Scientist: How does a nanobody grip a site that mixes exposed strand backbone, greasy side chains and charges of both signs? The target is a DUF600 family protein from Kribbella.

Target sequence: MLEQSSEQLTEIGAAMLRAAPPGWRLLRLSATGAAGMIGTDLEIDMGDGSTDVSNTIERAGRIACDLLRAEMYQPGKGTWYNASFIVDPDSRIEAEFDYDRRPFGEQATDDLLREDQEVYPRDNELLPDWHPTKALD

Starting nanobody: QVQLQESGGGLVQSGGSLRLSCAASRNDVKFDVMGWYRQAPGNQRELVASITSGGSTEYVDSVKGRFTISRDIAENTVYLQMNSLNPEDTAVYYCKGERDRGRITLLYWGKGTQVTVSS

Computed backbone of the complex, before any changes:
């Protein structure tokens, strides 16, 4: 769980709000990362019931995601691969972090994942079974 | 595959100057943005200055007028001229390179160089 008032979480929320068109009702950001590679997708529920997927957040928000991964790193536990951020009209942000699903919609390469393990090492027992560096029990 | 290496850090008296350099290990990997971040003990890493390939710059307010970022695109190198240093500028300074691909950003960080400003 992130500490309240994290500068990176605040910047992610701000980036989501800056991307929001008039008439938005709910902002949902999906972030995915390994090593220094960060991808984002923004889904916007509109007041008319439609969902706008035409934009994402600006690069400053992806930099904040990268810095958040670094901030959340714990020796032996690594950091998250995927995250979900939800902002409502009261400007409250909710975050969920996923340590177990292969990043980039399961398209992360083995080389990228090996690089991530060098930067943010996990103990072997905490690596997902699909991870290229996972040692057999 | 591309690594960033900072140099030019050190100990300097208040009011003094330092020039930081950051070179990429390869000239064939081009960055859309290069920049400098800093981190003091107990604090989060913060932007100091950035520069685009087109020469547009950005600075945090606390360094405006004192710090100047520049880059040599041919040598794939970014510089930070730091003048009128004060003890609050003491931090590890990190070089950053960015490659943007729409919804994906590739970020490259250097290992950092220590800057210490004595009173």
């Amino acid at each position: 769980m992130l500490e309240q008032s994290s500068e990176q979480l605040t910047e992610i929320g701000a980036a989501m709000l800056r991307a929001a068109p008039p008439g938005w009702r709910l902002l949902r950001l999906s972030a995915t990362g390994a090593a220094g590679m960060i991808g984002t997708d923004l889904e916007i529920d509109m007041g008319d019931g439609s969902t706008d997927v035409s934009n994402t957040i600006e690069r400053a928000g992806r930099i904040a995601c990268d810095l958040l991964r670094a901030e959340m790193y714990q020796p032996g536990k690594g950091t998250w691969y995927n995250a979900s951020f939800i902002v409502d009209p009261d400007s409250r942000i909710e975050a969920e972090f996923d340590y177990d699903r292969r990043p980039f919609g399961e398209q992360a390469t083995d080389d990228l994942l090996r690089e991530d393990q060098e930067v943010y090492p996990r103990d072997n027992e905490l690596l997902p079974d699909w991870h290229p560096t996972k040692a057999l029990d | 595959q591309v690594q960033l290496q900072e140099s030019g850090g050190g100990l300097v008296q208040s009011g003094g100057s330092l020039r930081l350099s950051c070179a990429a290990s390869r000239n064939d990997v081009k960055f859309d943005v290069m920049g400098w971040y800093r981190q003091a003990p107990g604090n989060q890493r913060e932007l100091v200055a950035s520069i685009t390939s087109g020469g547009s710059t950005e600075y945090v307010d606390s360094v405006k007028g004192r710090f100047t970022i520049s880059r040599d695109i041919a040598e794939n190198t970014v510089y930070l001229q730091m003048n009128s240093l004060n003890p609050e500028d003491t931090a590890v300074y990190y070089c950053k390179g960015e490659r943007d691909r729409g919804r994906i950003t590739l970020l490259y960080w250097g290992k950092g160089t220590q800057v210490t400003v004595s009173s």

Colleague: It has to match each in turn. Structures and binding effects here are all computed, not measured, and numbering is sequential along each chain. The starting CDR3 loop pairs its backbone with target G36, I38 and T40, while the binder's framework W109 meets helix residues D66 and L67.

Scientist: The first step is D100P+G102L+R103P+I104L, all in CDR3. What happens?

Colleague: Predicted affinity falls sharply. Binder R103 gives up its backbone bond to target T40 and its salt bridge to D41. The nanobody docks differently, with L104 against target T10, G13 and L17.

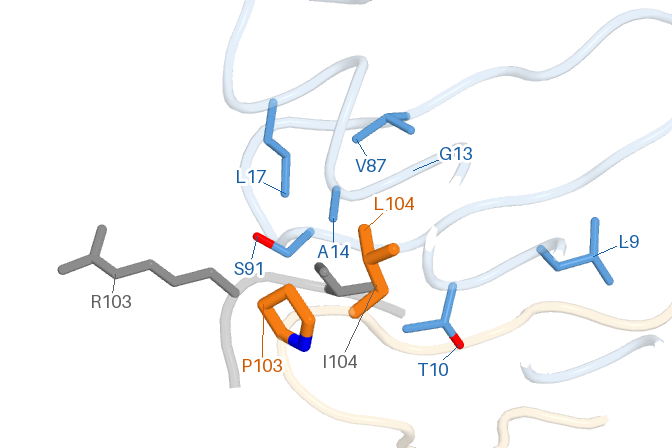
I104L and R103P near target T10, G13 and L17, with the old binder laid onto the new pose (old side chains gray, new orange, target blue). Here and below, any dashes link polar atoms that lie close in one sampled model; the text goes by what most predictions agree on, which may be fewer bonds.

Scientist: And just R103P+I104L?

Colleague: That is also predicted to be very harmful, and no reliable pose emerges. Proline lacks both arginine's charge and a backbone NH, so it probably disrupts the strand pairing, though leucine may contribute.

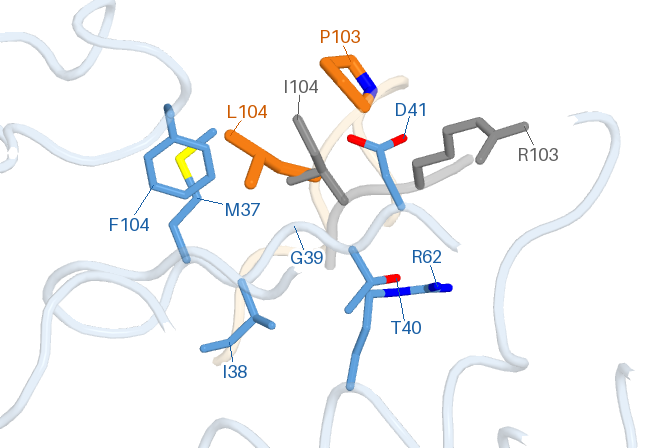
I104L and R103P near target M37, T40 and D41, laid onto the earlier pose.

Scientist: What about I104M+L106F?

Colleague: It ranks far lower. Both original side chains rest on target M37. F106 still does, but M104 shifts to target G39, and binder G102 and W109 lose contacts with target R62 and L67. Staying hydrophobic is apparently not enough.

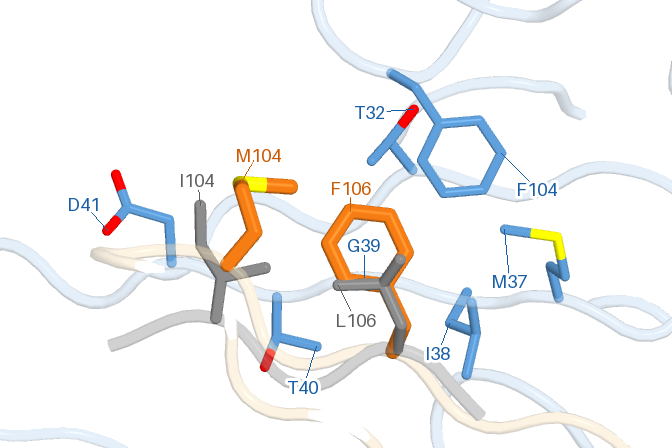
I104M and L106F near target M37 and G39, with the old binder laid onto the new pose.

Scientist: Next, E98A+L107F in CDR3?

Colleague: Predicted binding is improved, making this the current lead. F107 keeps the backbone bond to target G36 and extends its packing beyond I63 and D66 to I38 and R62, plausibly filling the space between strand and helix. A98 loses the salt bridge to target R59, but binder D100 takes that over, and K96 pairs with target D66. Neither swap can be credited alone.

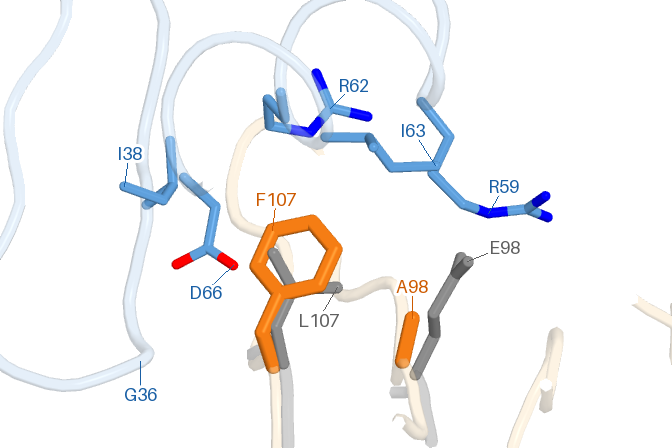
L107F and E98A beside target I38, R59, R62, I63 and D66.

Scientist: How about V33A+T52E, in CDR1 and CDR2?

Colleague: Predicted affinity rises, and both swaps join the current lead. A33 withdraws from target R59, while E52 forms a salt bridge to it that threonine could not. The smaller residue may make room for that pairing.

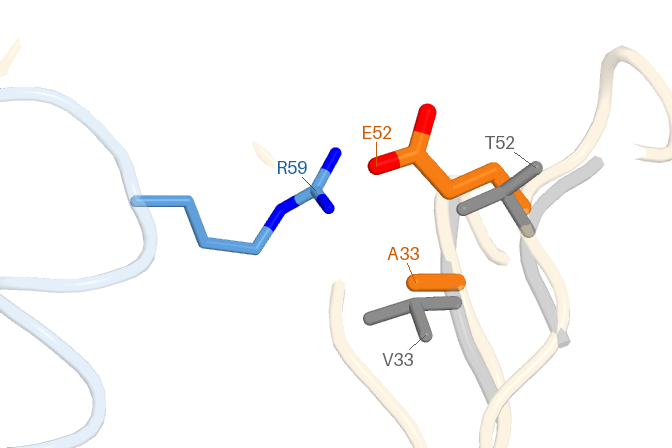
V33A and T52E around target R59.

Scientist: From there, D32W+D100F+G102D+L106N?

Colleague: The model finds it far less likely to bind, and cannot place it reliably. The swaps remove D100's charge partnership with target R59 and put a polar group where L106 covers target M37. Either could be costly.

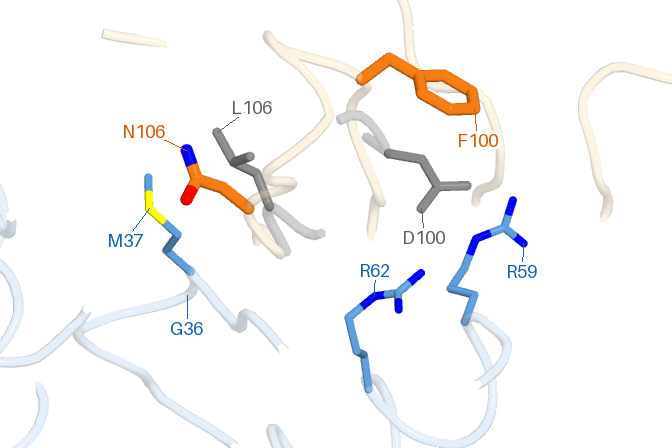
L106N and D100F near target M37 and R59, laid onto the earlier pose.

Scientist: What does A98K+I104A do?

Colleague: Predicted binding is greatly reduced, with no dependable pose. Lysine may repel target R59, and alanine is probably too short to replace isoleucine against the target's M37, G39 and F104.

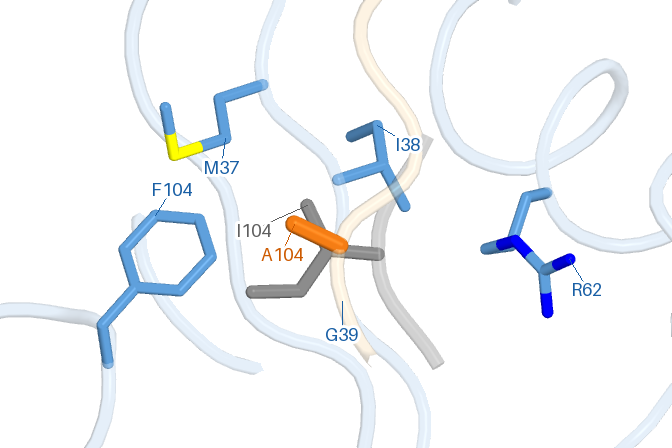
I104A near target M37, G39 and F104, laid onto the earlier pose.

Scientist: And D32V+A98E?

Colleague: That ranks far below the current lead. E98 regains its salt bridge to target R59, but binder K96 loses target D66 and sits near the like-charged R59. D100 switches to target R62, and V32 makes no lasting contact. Restoring one ion pair evidently rearranges others.

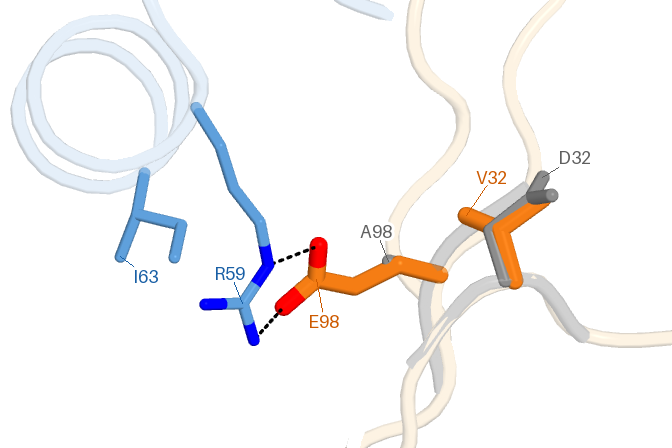
A98E and D32V with target R59 and I63.

Scientist: Suppose the step is D32S+D100P?

Colleague: Predicted affinity drops steeply, and the docking is uncertain. Two acids near target R59 disappear, one of them its salt-bridge partner, and proline may also distort the loop.

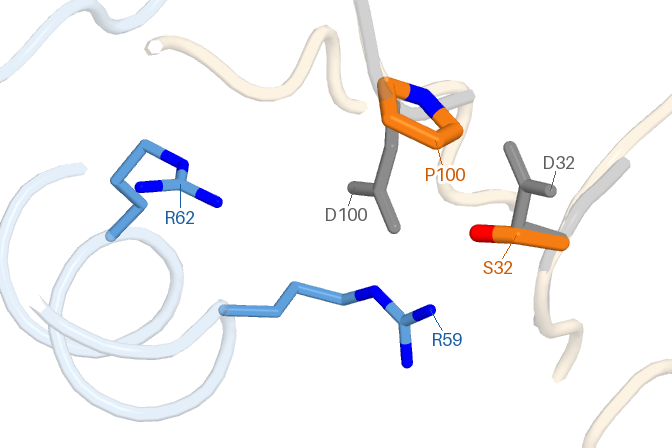
D100P and D32S near target R59 and R62, laid onto the earlier pose.

Scientist: What of D100Y+I104L?

Colleague: It is predicted to be very harmful and yields no trustworthy pose. Tyrosine cannot replace the charge facing target R59, and leucine lacks the beta branching that suits isoleucine to a strand.

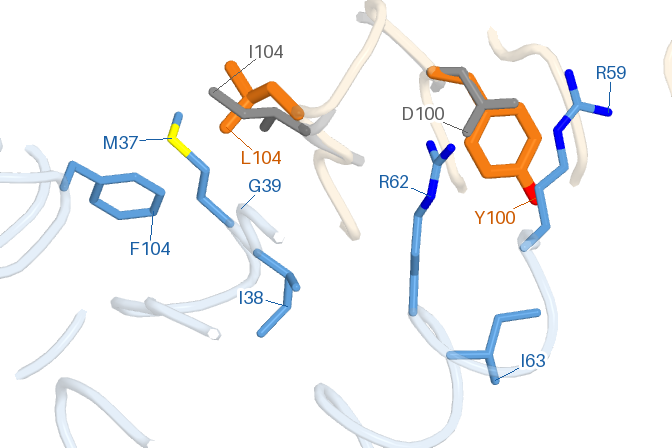
I104L and D100Y with target M37, G39, R59 and R62.

Scientist: Then D32Q+R103K+L106S+F107R?

Colleague: This is much less likely to bind, by the model. K103 keeps the bonds to target T40 and D41, though not to the V53 backbone. S106 only grazes target M37, and R107 gains a salt bridge to target D66 but gives up I38, R62 and I63. Lost packing seems to outweigh the new pairing.

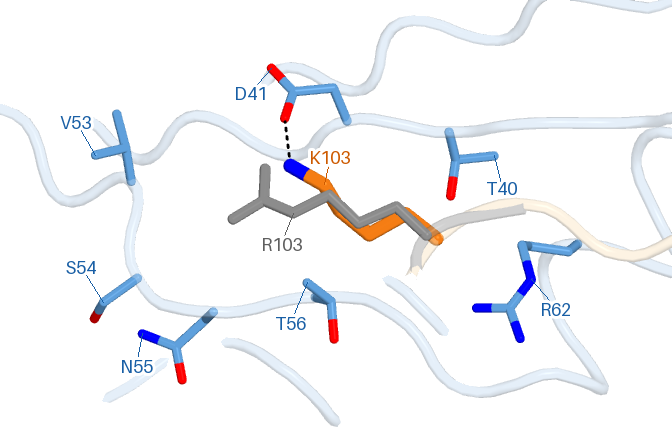
R103K beside target T40, D41, V53 and T56.

Scientist: How does E52T+D100P+I104L+F107L fare?

Colleague: It ranks far lower, without a convincing pose. Two salt-bridge partners of target R59 go at once, along with the ring at binder position 107, so the causes cannot be separated.

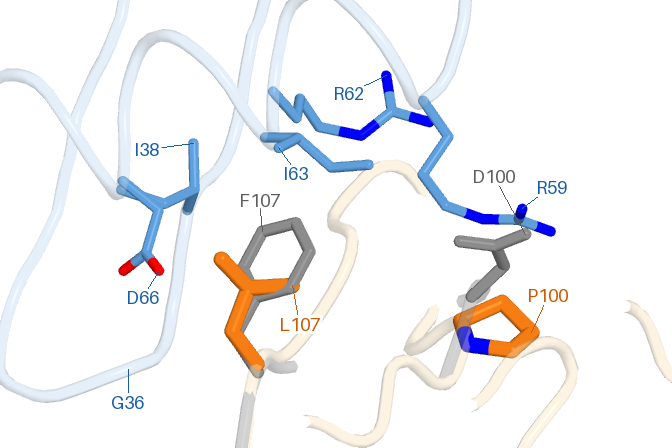
F107L and D100P near target I38, R59 and I63, laid onto the earlier pose.

Scientist: And D100W+R103N+T105A+F107H?

Colleague: Predicted binding is severely reduced, and no clear pose forms. The swaps remove the side chains that bond to target R59, D41 and R62, and put a more polar ring in phenylalanine's place.

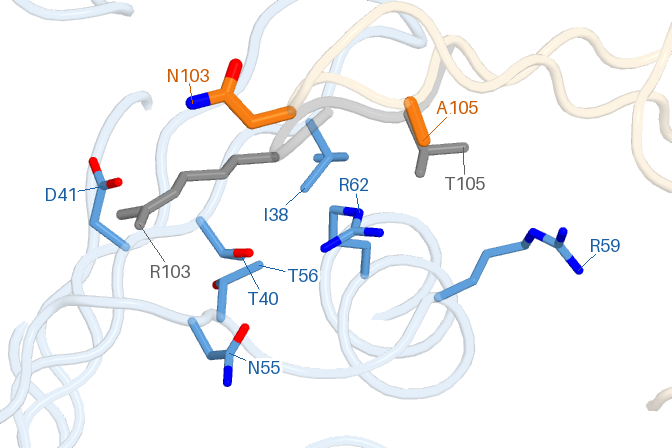
R103N and T105A near target T40, D41 and R62, laid onto the earlier pose.

Scientist: What about D100W+I104E+T105Y+F107H?

Colleague: Predicted affinity falls a long way, with the placement unresolved. Glutamate would put a charge against the greasy target M37, and tyrosine may be too bulky where threonine bonds to target R62.

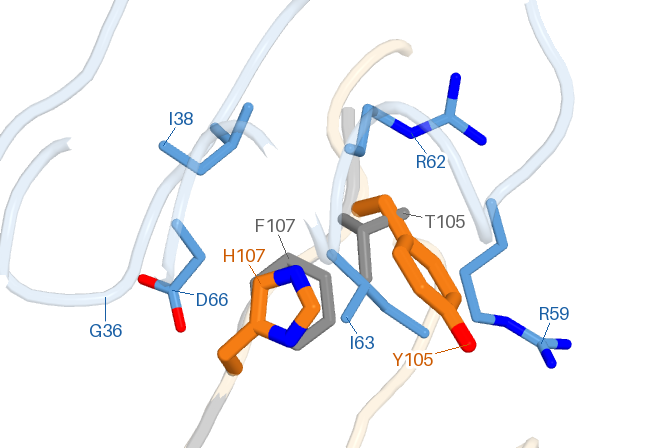
T105Y and F107H near target I38, R62 and I63, laid onto the earlier pose.

Scientist: And G102P+F107S?

Colleague: The model rates that as very harmful. S107 keeps the backbone bond to target G36 and hydrogen-bonds to D66, but the ring's packing is gone, and binder K96 and W109 both let go of D66. P102 finds no stable contact. A small polar group seems a poor substitute for the ring.

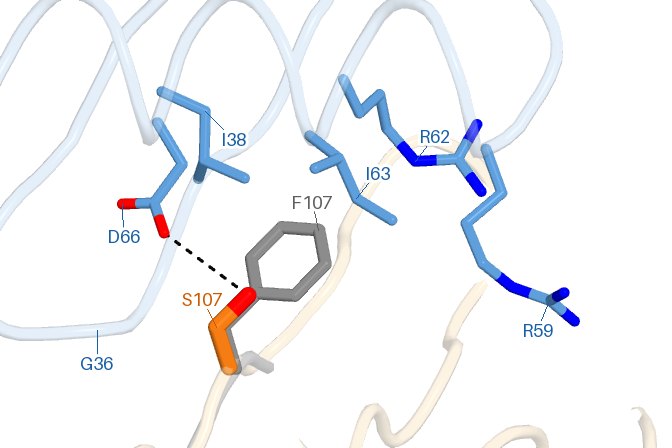
F107S beside target G36, I38, I63 and D66.

Scientist: What comes of D32V+A98E+R101F+T105S?

Colleague: It ranks higher and becomes the current lead. V32 lies against target R59, and E98 forms a salt bridge to it. D100 pairs with target R62, which binder G102 and S105 also hydrogen-bond. Since D32V+A98E alone ranks far lower, R101F, T105S or both make the difference. F101 has no persistent target contact, so the contacts don't fully explain it.

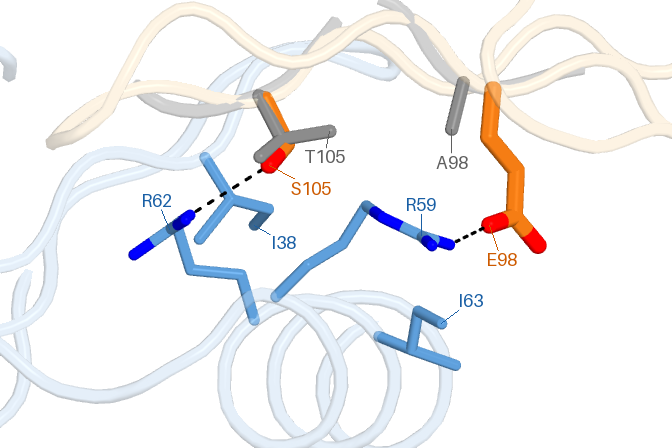
T105S and A98E beside target I38, R59, R62 and I63.

Scientist: Which design is best overall?

Colleague: That one, with predicted binding far above the start. It carries D32V+V33A+T52E+R101F+T105S+L107F, with position 98 back to glutamate.

Final nanobody: QVQLQESGGGLVQSGGSLRLSCAASRNDVKFVAMGWYRQAPGNQRELVASIESGGSTEYVDSVKGRFTISRDIAENTVYLQMNSLNPEDTAVYYCKGERDFGRISLFYWGKGTQVTVSS

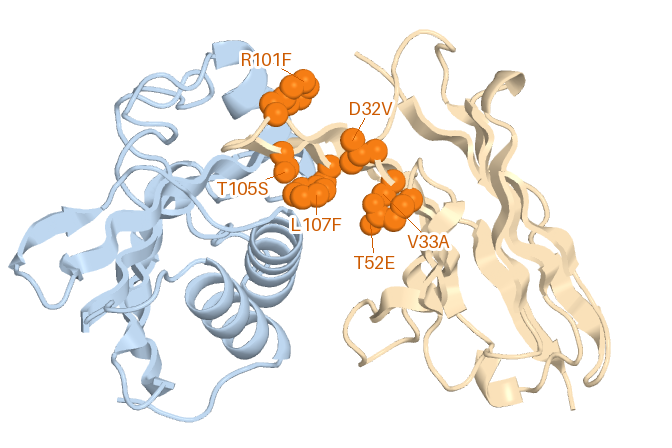
The whole final complex, target pale blue and binder pale orange, with side chains changed from the start as orange spheres.

Scientist: So what does this target want?

Colleague: The predictions favor a CDR3 backbone paired with target G36, I38 and T40. Along it, binder R103 reaches target D41, I104 and L106 cover M37, and a small hydroxyl side chain at 105 meets R62. Phenylalanine at 107 packs between strand and helix, with W109 against target D66 and L67. Acids at binder 52, 98 and 100 complement target R59 and R62, though the value of E98 depends on its neighbors.

The predictions disfavor prolines in this loop, losing the acid at 100, replacing I104, and polar residues at 106 or 107. Every step combines swaps, so these preferences remain inferences.